Biochemist: A glutamate sits between an isoleucine and a proline, on a strand near the end of our target, a ferrous iron transporter FeoA-like domain-containing protein from Pseudomonadota. The target sequence is: MPDPSSTTNLLKLQNGRSGRIASIEGGKQMVRRMLSLGLRVGTVINMLNHRGNSVVIQNKGTRVALGPGIAEKLLIEPLEN

The binder is a nanobody, numbered sequentially along its chain, and starts as: QVQLQESGGGLVQAGGSLRLSCTYSGQTSGINVMGWFRQAPGKERETVATIFSRTGITQYADAVKGRFTISRDNAKDTVYLEMNSLKPEDTAVYYCASYVYSEDDDNRWNWGQGTQVTVSS

This is the structural model for those sequences.
């Protein structure tokens, strides 16, 4: 199991690591926005790349690009790779 | 709604210890994560420690690793923050918070009213 000793939002999740979305800041509007991308509390994602200030994650067979202002609002429970 | 009540703050000398308690009540079955946050005068509120309900995994800010321990006692509906080797820079109002997830309802952090911790040199 990964060591969970540091706080992790999606922006800080290292390339190649997996995580579960534990919380989404921004209320119902943000939750709906994430759901339209297939992302919700409990979704397991893989970090593929950090590109400038943005991240690209994989949710099953789908790749999703998120800006830093959105990525920092997703608290991530780290998982073992 | 989740109600949160912090206690255990106070004045302590540098190098000393305190334990903060946060009793939670209300609609607590959906709590996904709980945590301790702090805000020093003139600074942004920052995460101190979190504990995930599903796994019990804990996470800490770098500044408190090795000194602070978050734990939860579900029998008492209480989350603790054990703070050891306290430094003046740990001086802040400490807030307990919980995040409840529901597909049809509120998906936000709920905050306690805070407890003051003051560490004197």
């Amino acid at each position: 199991m990964p060591d969970p000793s540091s706080t992790t939002n999606l922006l800080k999740l290292q390339n190649g690591r997996s995580g579960r979305i534990a919380s989404i800041e921004g209320g119902k509007q943000m939750v709906r926005r994430m759901l339209s991308l297939g992302l919700r509390v409990g979704t397991v994602i893989n970090m593929l790349n950090h590109r400038g200030n943005s991240v690209v994650i994989q949710n099953k067979g789908t790749r999703v690009a998120l800006g830093p202002g959105i990525a920092e609002k997703l608290l991530i429970e780290p998982l073992e790779n | 709604q989740v109600q949160l009540q912090e206690s255990g703050g106070g004045l302590v000398q540098a190098g000393g210890s305190l334990r903060l308690s946060c009793t939670y009540s209300g609609q607590t079955s959906g709590i996904n994560v709980m945590g301790w946050f702090r805000q020093a005068p003139g600074k942004e509120r920052e995460t101190v420690a979190t504990i995930f309900s599903r796994t019990g995994i804990t996470q800490y800010a770098d500044a408190v690793k090795g000194r602070f321990t978050i734990s939860r006692d579900n029998a008492k509906d209480t989350v603790y923050l054990e703070m050891n080797s306290l430094k003046p820079e740990d001086t802040a109002v400490y807030y307990c918070a919980s995040y409840v997830y529901s597909e049809d309802d509120d998906n936000r952090w709920n905050w306690g009213q805070g407890t003051q911790v003051t560490v004197s040199s």

Structural biologist: Every structure and outcome here is computed, with no experimental check. The starting nanobody has no reliably modelled position on the target.

Biochemist: What does the first round, R54A in CDR2, do?

Structural biologist: It is predicted to be harmful. A long, positive side chain is trimmed away, but neither version docks convincingly, so no contact explains it.

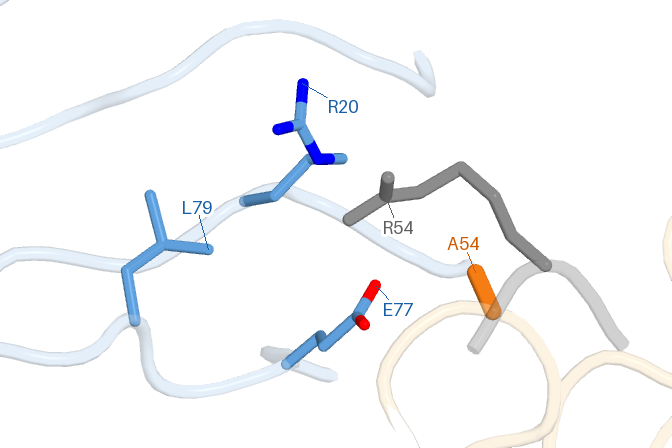
R54A near target Arg20, Glu77 and Leu79, with the old side chain gray, the new one orange and target residues blue. Throughout, dashed lines are the polar contacts of just the one model drawn; the text follows the consensus of the predictions, so the two can differ.

Biochemist: And Y99R, in CDR3?

Structural biologist: Predicted binding is weaker. Charge replaces an aromatic ring, and the placement stays uncertain.

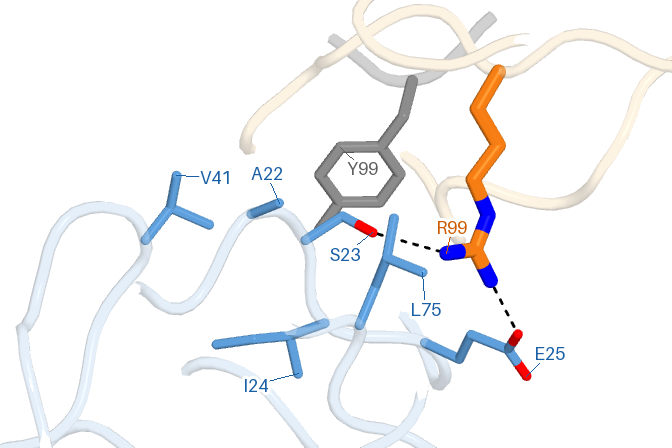
Y99R near target Ala22, Ser23, Glu25 and Leu75.

Biochemist: Suppose Y99K comes with T50S in CDR2?

Structural biologist: The pair is inferior by the score. Without a trustworthy pose, I can't blame either substitution.

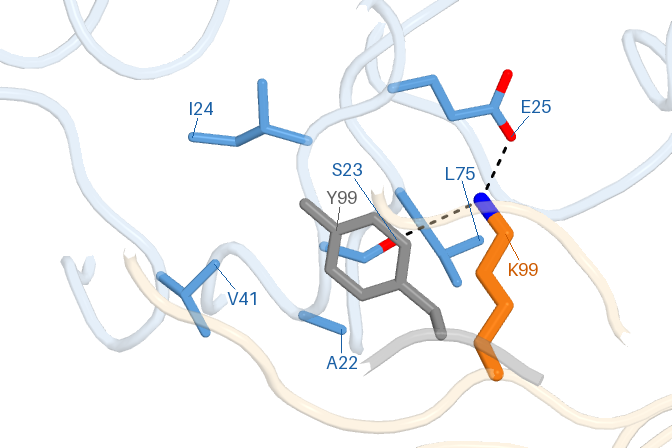
Y99K near target Ala22, Ser23, Glu25 and Leu75.

Biochemist: What about N32D, in CDR1?

Structural biologist: That is predicted to be harmful. An amide becomes a similarly sized acid, with no dependable contacts to interpret.

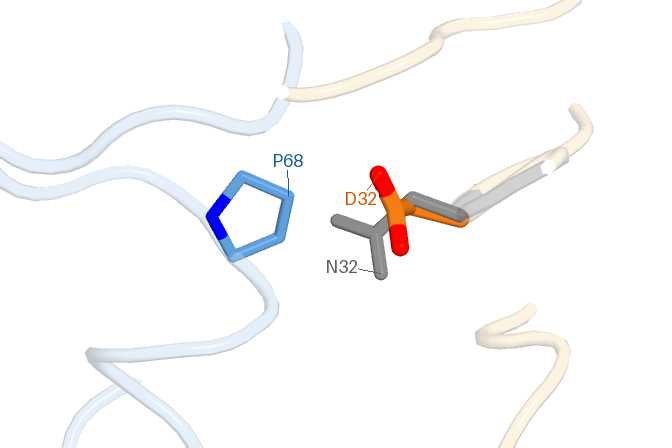
N32D near target Pro68, with the old binder laid onto the new pose.

Biochemist: F52M in CDR2, together with Y99F?

Structural biologist: Predicted binding weakens. One position loses a ring and the other a hydroxyl, but docking remains unresolved. The starting design is still the parent.

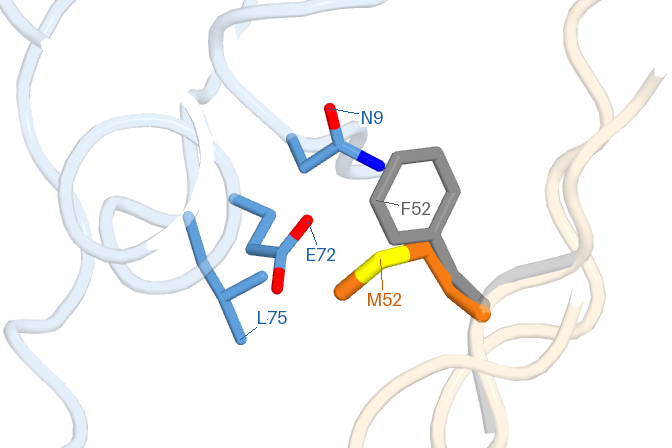
F52M near target Asn9, Glu72 and Leu75, with the old binder laid onto the new pose.

Biochemist: How does W109R, in CDR3, fare?

Structural biologist: The modelled interface improves, and a credible pose appears. Arg109 lies against the target's Glu25 and forms a salt bridge, which tryptophan cannot do. That pairing plausibly anchors the loop. This becomes the parent.

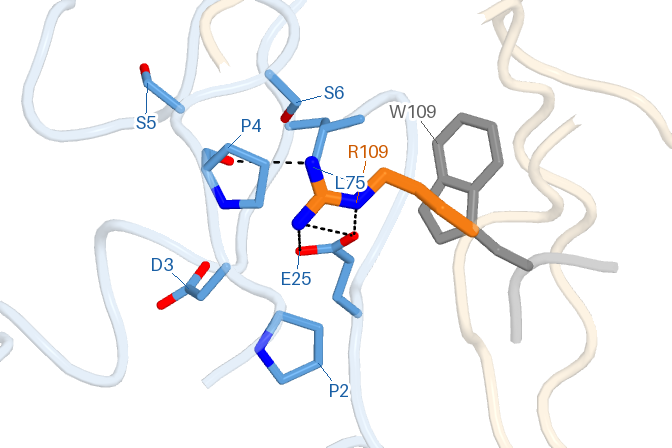
W109R with target Glu25, Leu75 and the stretch from Pro2 to Ser6.

Biochemist: On that parent, T55I in CDR2?

Structural biologist: Predicted binding is much weaker. Thr55 rests against the target's Glu77 and hydrogen-bonds to it; with isoleucine, the pose becomes unreliable. Presumably the carboxylate needs a hydrogen-bond donor where it now gets only hydrocarbon.

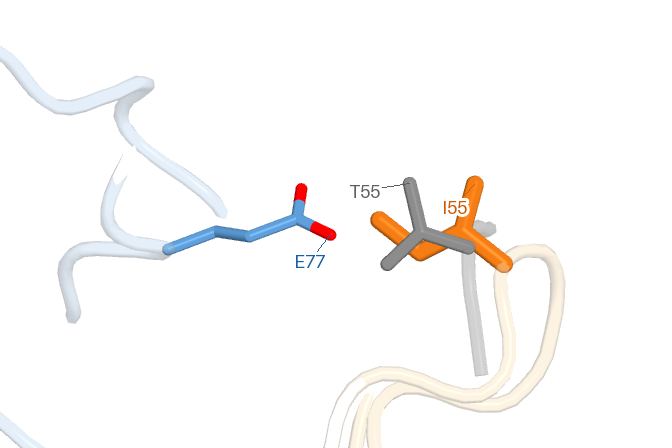
T55I beside target Glu77, with the variant laid onto the parent's pose.

Biochemist: What happens with I57N in CDR2 plus D105G in CDR3?

Structural biologist: Together they are predicted to be helpful, and both are kept. Ile57 only leaned on the target's Glu77, whereas Asn57 also hydrogen-bonds to it. Position 105 skims the target's Gly26, Gly27 and Lys28 either way.

Elsewhere, the binder's Asn32 gains a hydrogen bond to Ser23, Asn107 gains one to the Ile24 backbone, and Val33 meets Ala22. Its Phe52 leaves Pro78, Asp106 leaves Gly27, and Arg54 loses a salt bridge with Glu77. The extra donor for Glu77 is an appealing explanation, but neither substitution is tested alone.

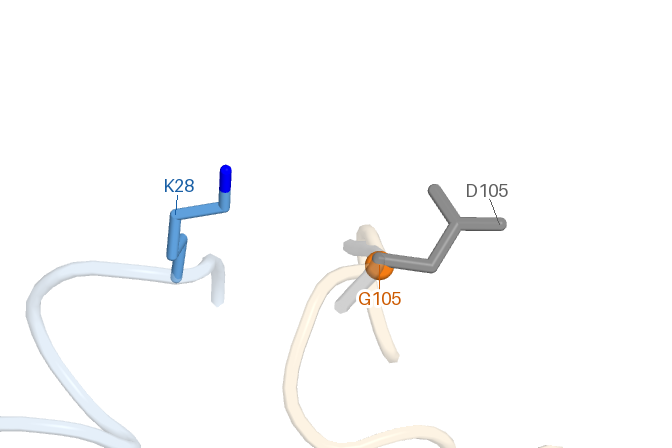
D105G near target Lys28.

Biochemist: And V33A, in CDR1?

Structural biologist: It is superior by the score and becomes the parent. Valine pressed against the target's Ala22 and Leu75, while alanine only grazes Leu75. The binder's Phe52 now reaches Leu75, so the smaller residue may make room for the ring. Its Asn107 trades a hydrogen bond to the Ile24 backbone for one to the Gly26 backbone, and Asn32 loses its bond to Ser23.

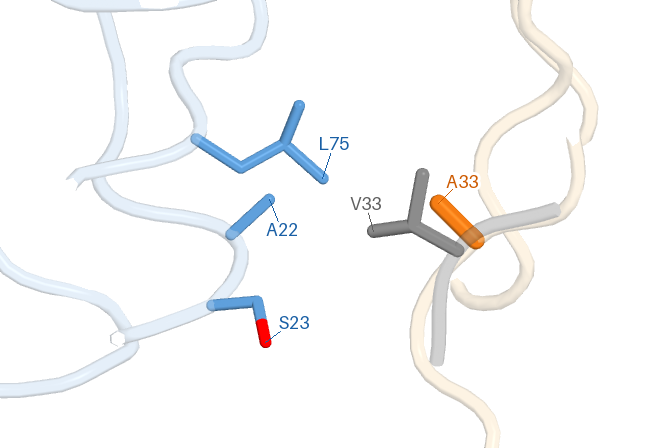
V33A with target Ala22, Ser23 and Leu75.

Biochemist: What does T55S do?

Structural biologist: It is predicted to be harmless but no gain, so threonine stays. Serine gives up the packing against the target's Glu77 and keeps the hydrogen bond. Taken with the isoleucine result, this suggests the hydroxyl matters more than the methyl.

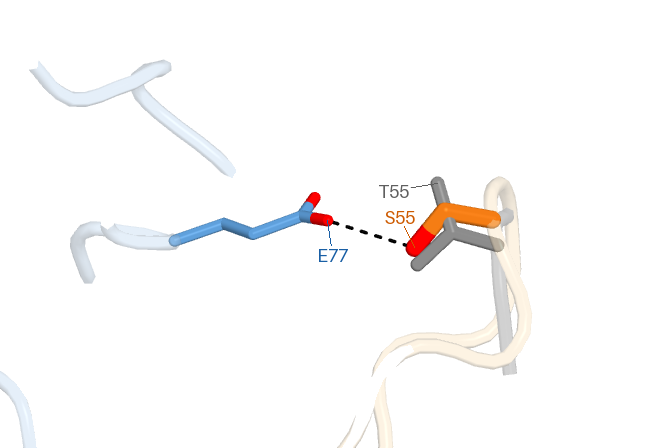
T55S beside target Glu77.

Biochemist: How about F52S?

Structural biologist: The modelled interface deteriorates sharply. Phe52 lies across the target's Ala22, Leu75, Ile76 and Glu77, and with serine no dependable pose remains. A small polar side chain probably cannot cover that largely nonpolar strand surface.

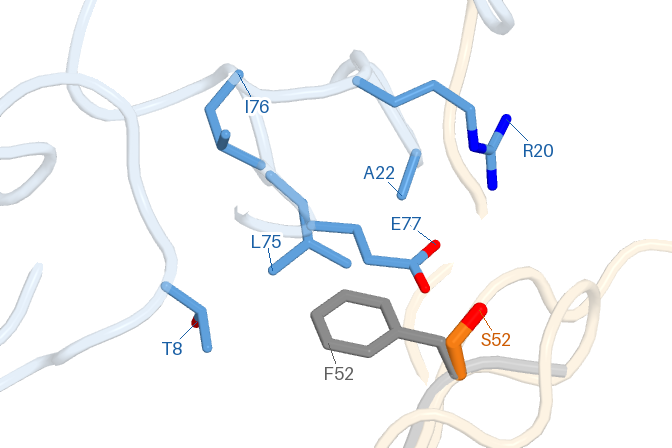
F52S near target Ala22, Leu75, Ile76 and Glu77, with the variant laid onto the parent's pose.

Biochemist: And F52A, small but nonpolar?

Structural biologist: Predicted binding is far weaker, and the placement is again uncertain. A methyl apparently cannot replace the ring's broad contact, so serine's polarity is unlikely to be the whole problem.

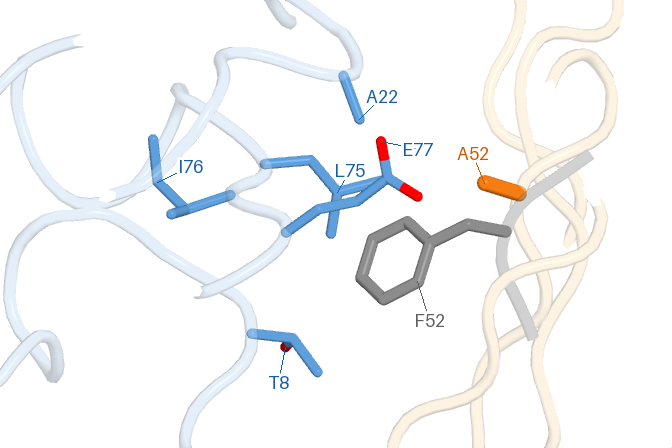
F52A near target Ala22, Leu75, Ile76 and Glu77.

Biochemist: What comes of Y101V, in CDR3?

Structural biologist: It is predicted to be very harmful. Tyrosine touches both Ile24 and Val41 of the target, but valine reaches only Val41. The binder's Tyr99 picks up Ser23, while Asn107 loses its hydrogen bond to the Gly26 backbone. Spanning both hydrophobic residues seems to take a large side chain.

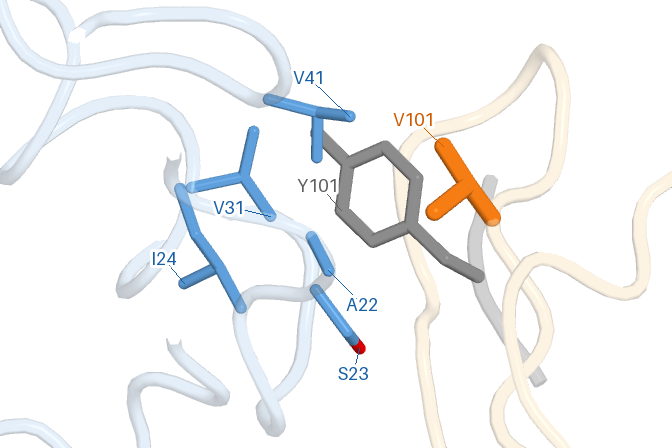
Y101V with target Ile24, Val31 and Val41.

Biochemist: D104N, in the same loop?

Structural biologist: Predicted binding is essentially unchanged, and the parent stands. Acid and amide alike only brush the target's Lys28, so the charge appears to contribute little. Asn107's bond to Gly26 goes here too, at no evident cost.

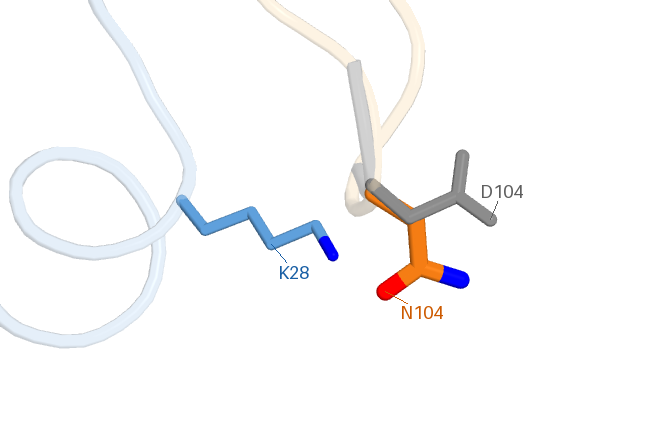
D104N near target Lys28.

Biochemist: What about F52H, which keeps a ring?

Structural biologist: It is far inferior by the score, with no convincing pose. Histidine is smaller and more polar than phenylalanine. Considering serine and alanine too, I infer that the patch around the target's Leu75 wants both bulk and hydrophobicity.

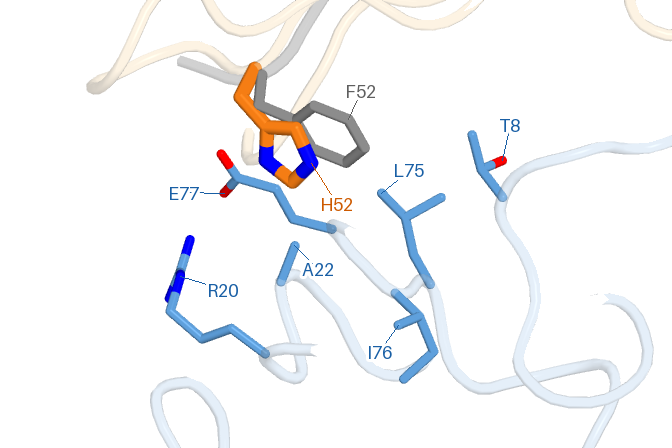
F52H near target Ala22, Leu75, Ile76 and Glu77, with the variant laid onto the parent's pose.

Biochemist: And Y99T?

Structural biologist: The modelled interface deteriorates badly, and the contacts don't really say why. Threonine still meets the target's Leu75, as tyrosine did. Asn107's bond to Gly26 disappears, but D104N tolerates that loss. Perhaps the tyrosine helps shape CDR3.

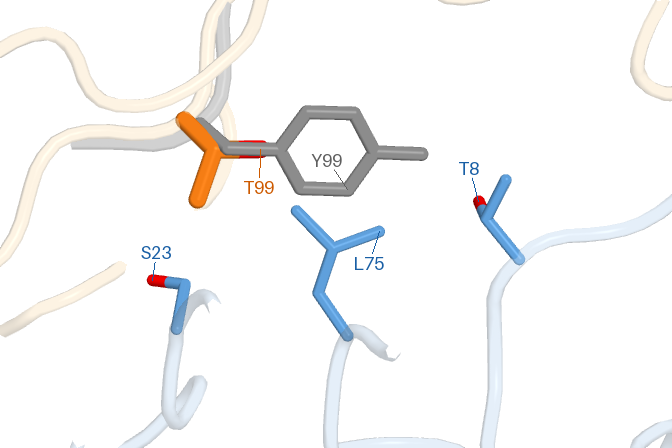
Y99T with target Thr8, Ser23 and Leu75.

Biochemist: What does G105L give?

Structural biologist: Weaker predicted binding. Like glycine, leucine makes only glancing contact with the target's Gly26, Gly27 and Lys28. The contacts offer no explanation, though leucine may restrict the loop or leave a greasy side chain exposed.

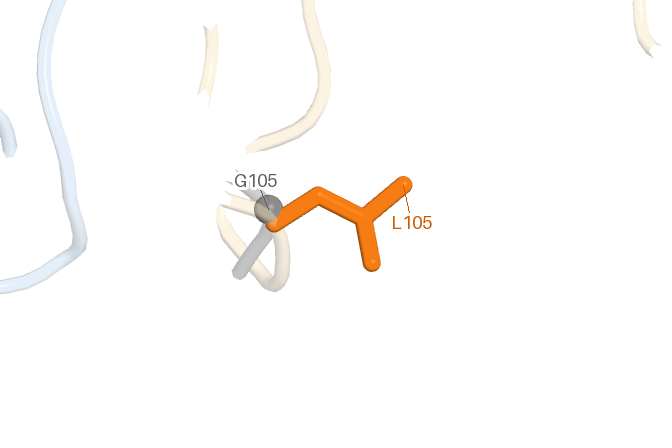
G105L, with no target residue close enough to be drawn.

Biochemist: So which design is best overall?

Structural biologist: The one carrying W109R, I57N, D105G and V33A. It is far superior to the start by the score, although its modelled interface is only moderately certain. Its sequence is: QVQLQESGGGLVQAGGSLRLSCTYSGQTSGINAMGWFRQAPGKERETVATIFSRTGNTQYADAVKGRFTISRDNAKDTVYLEMNSLKPEDTAVYYCASYVYSEDGDNRRNWGQGTQVTVSS

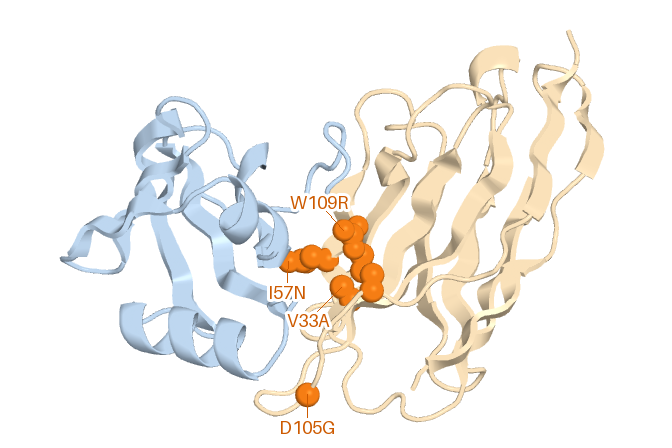
The final complex, with the target pale blue, the binder pale orange and side chains that differ from the start as orange spheres.

Biochemist: What does this target want from a binder?

Structural biologist: The predictions favor large hydrophobic rings on its strands and polar partners for its glutamates. The binder's Phe52 covers the patch around Ala22 and Leu75, apparently helped by a small residue at 33. Tyr99 also rests on Leu75, and Tyr101 spans Ile24 and Val41. The target's Glu25 pairs with Arg109, while Glu77 takes hydrogen bonds from a hydroxyl at 55 and an amide at 57.

Around these, the binder's Asn32 and Asn107 hydrogen-bond to the backbone at Ala22 and Gly26, Gln59 touches Pro78, and Glu103 touches Val31. Its Arg54 sits near the like-charged Arg20 of the target, although the early alanine substitution gives no support for removing it.

The predictions argue against shrinking the rings at 52, 99 or 101, placing a hydrophobic residue at 55, or putting leucine at 105.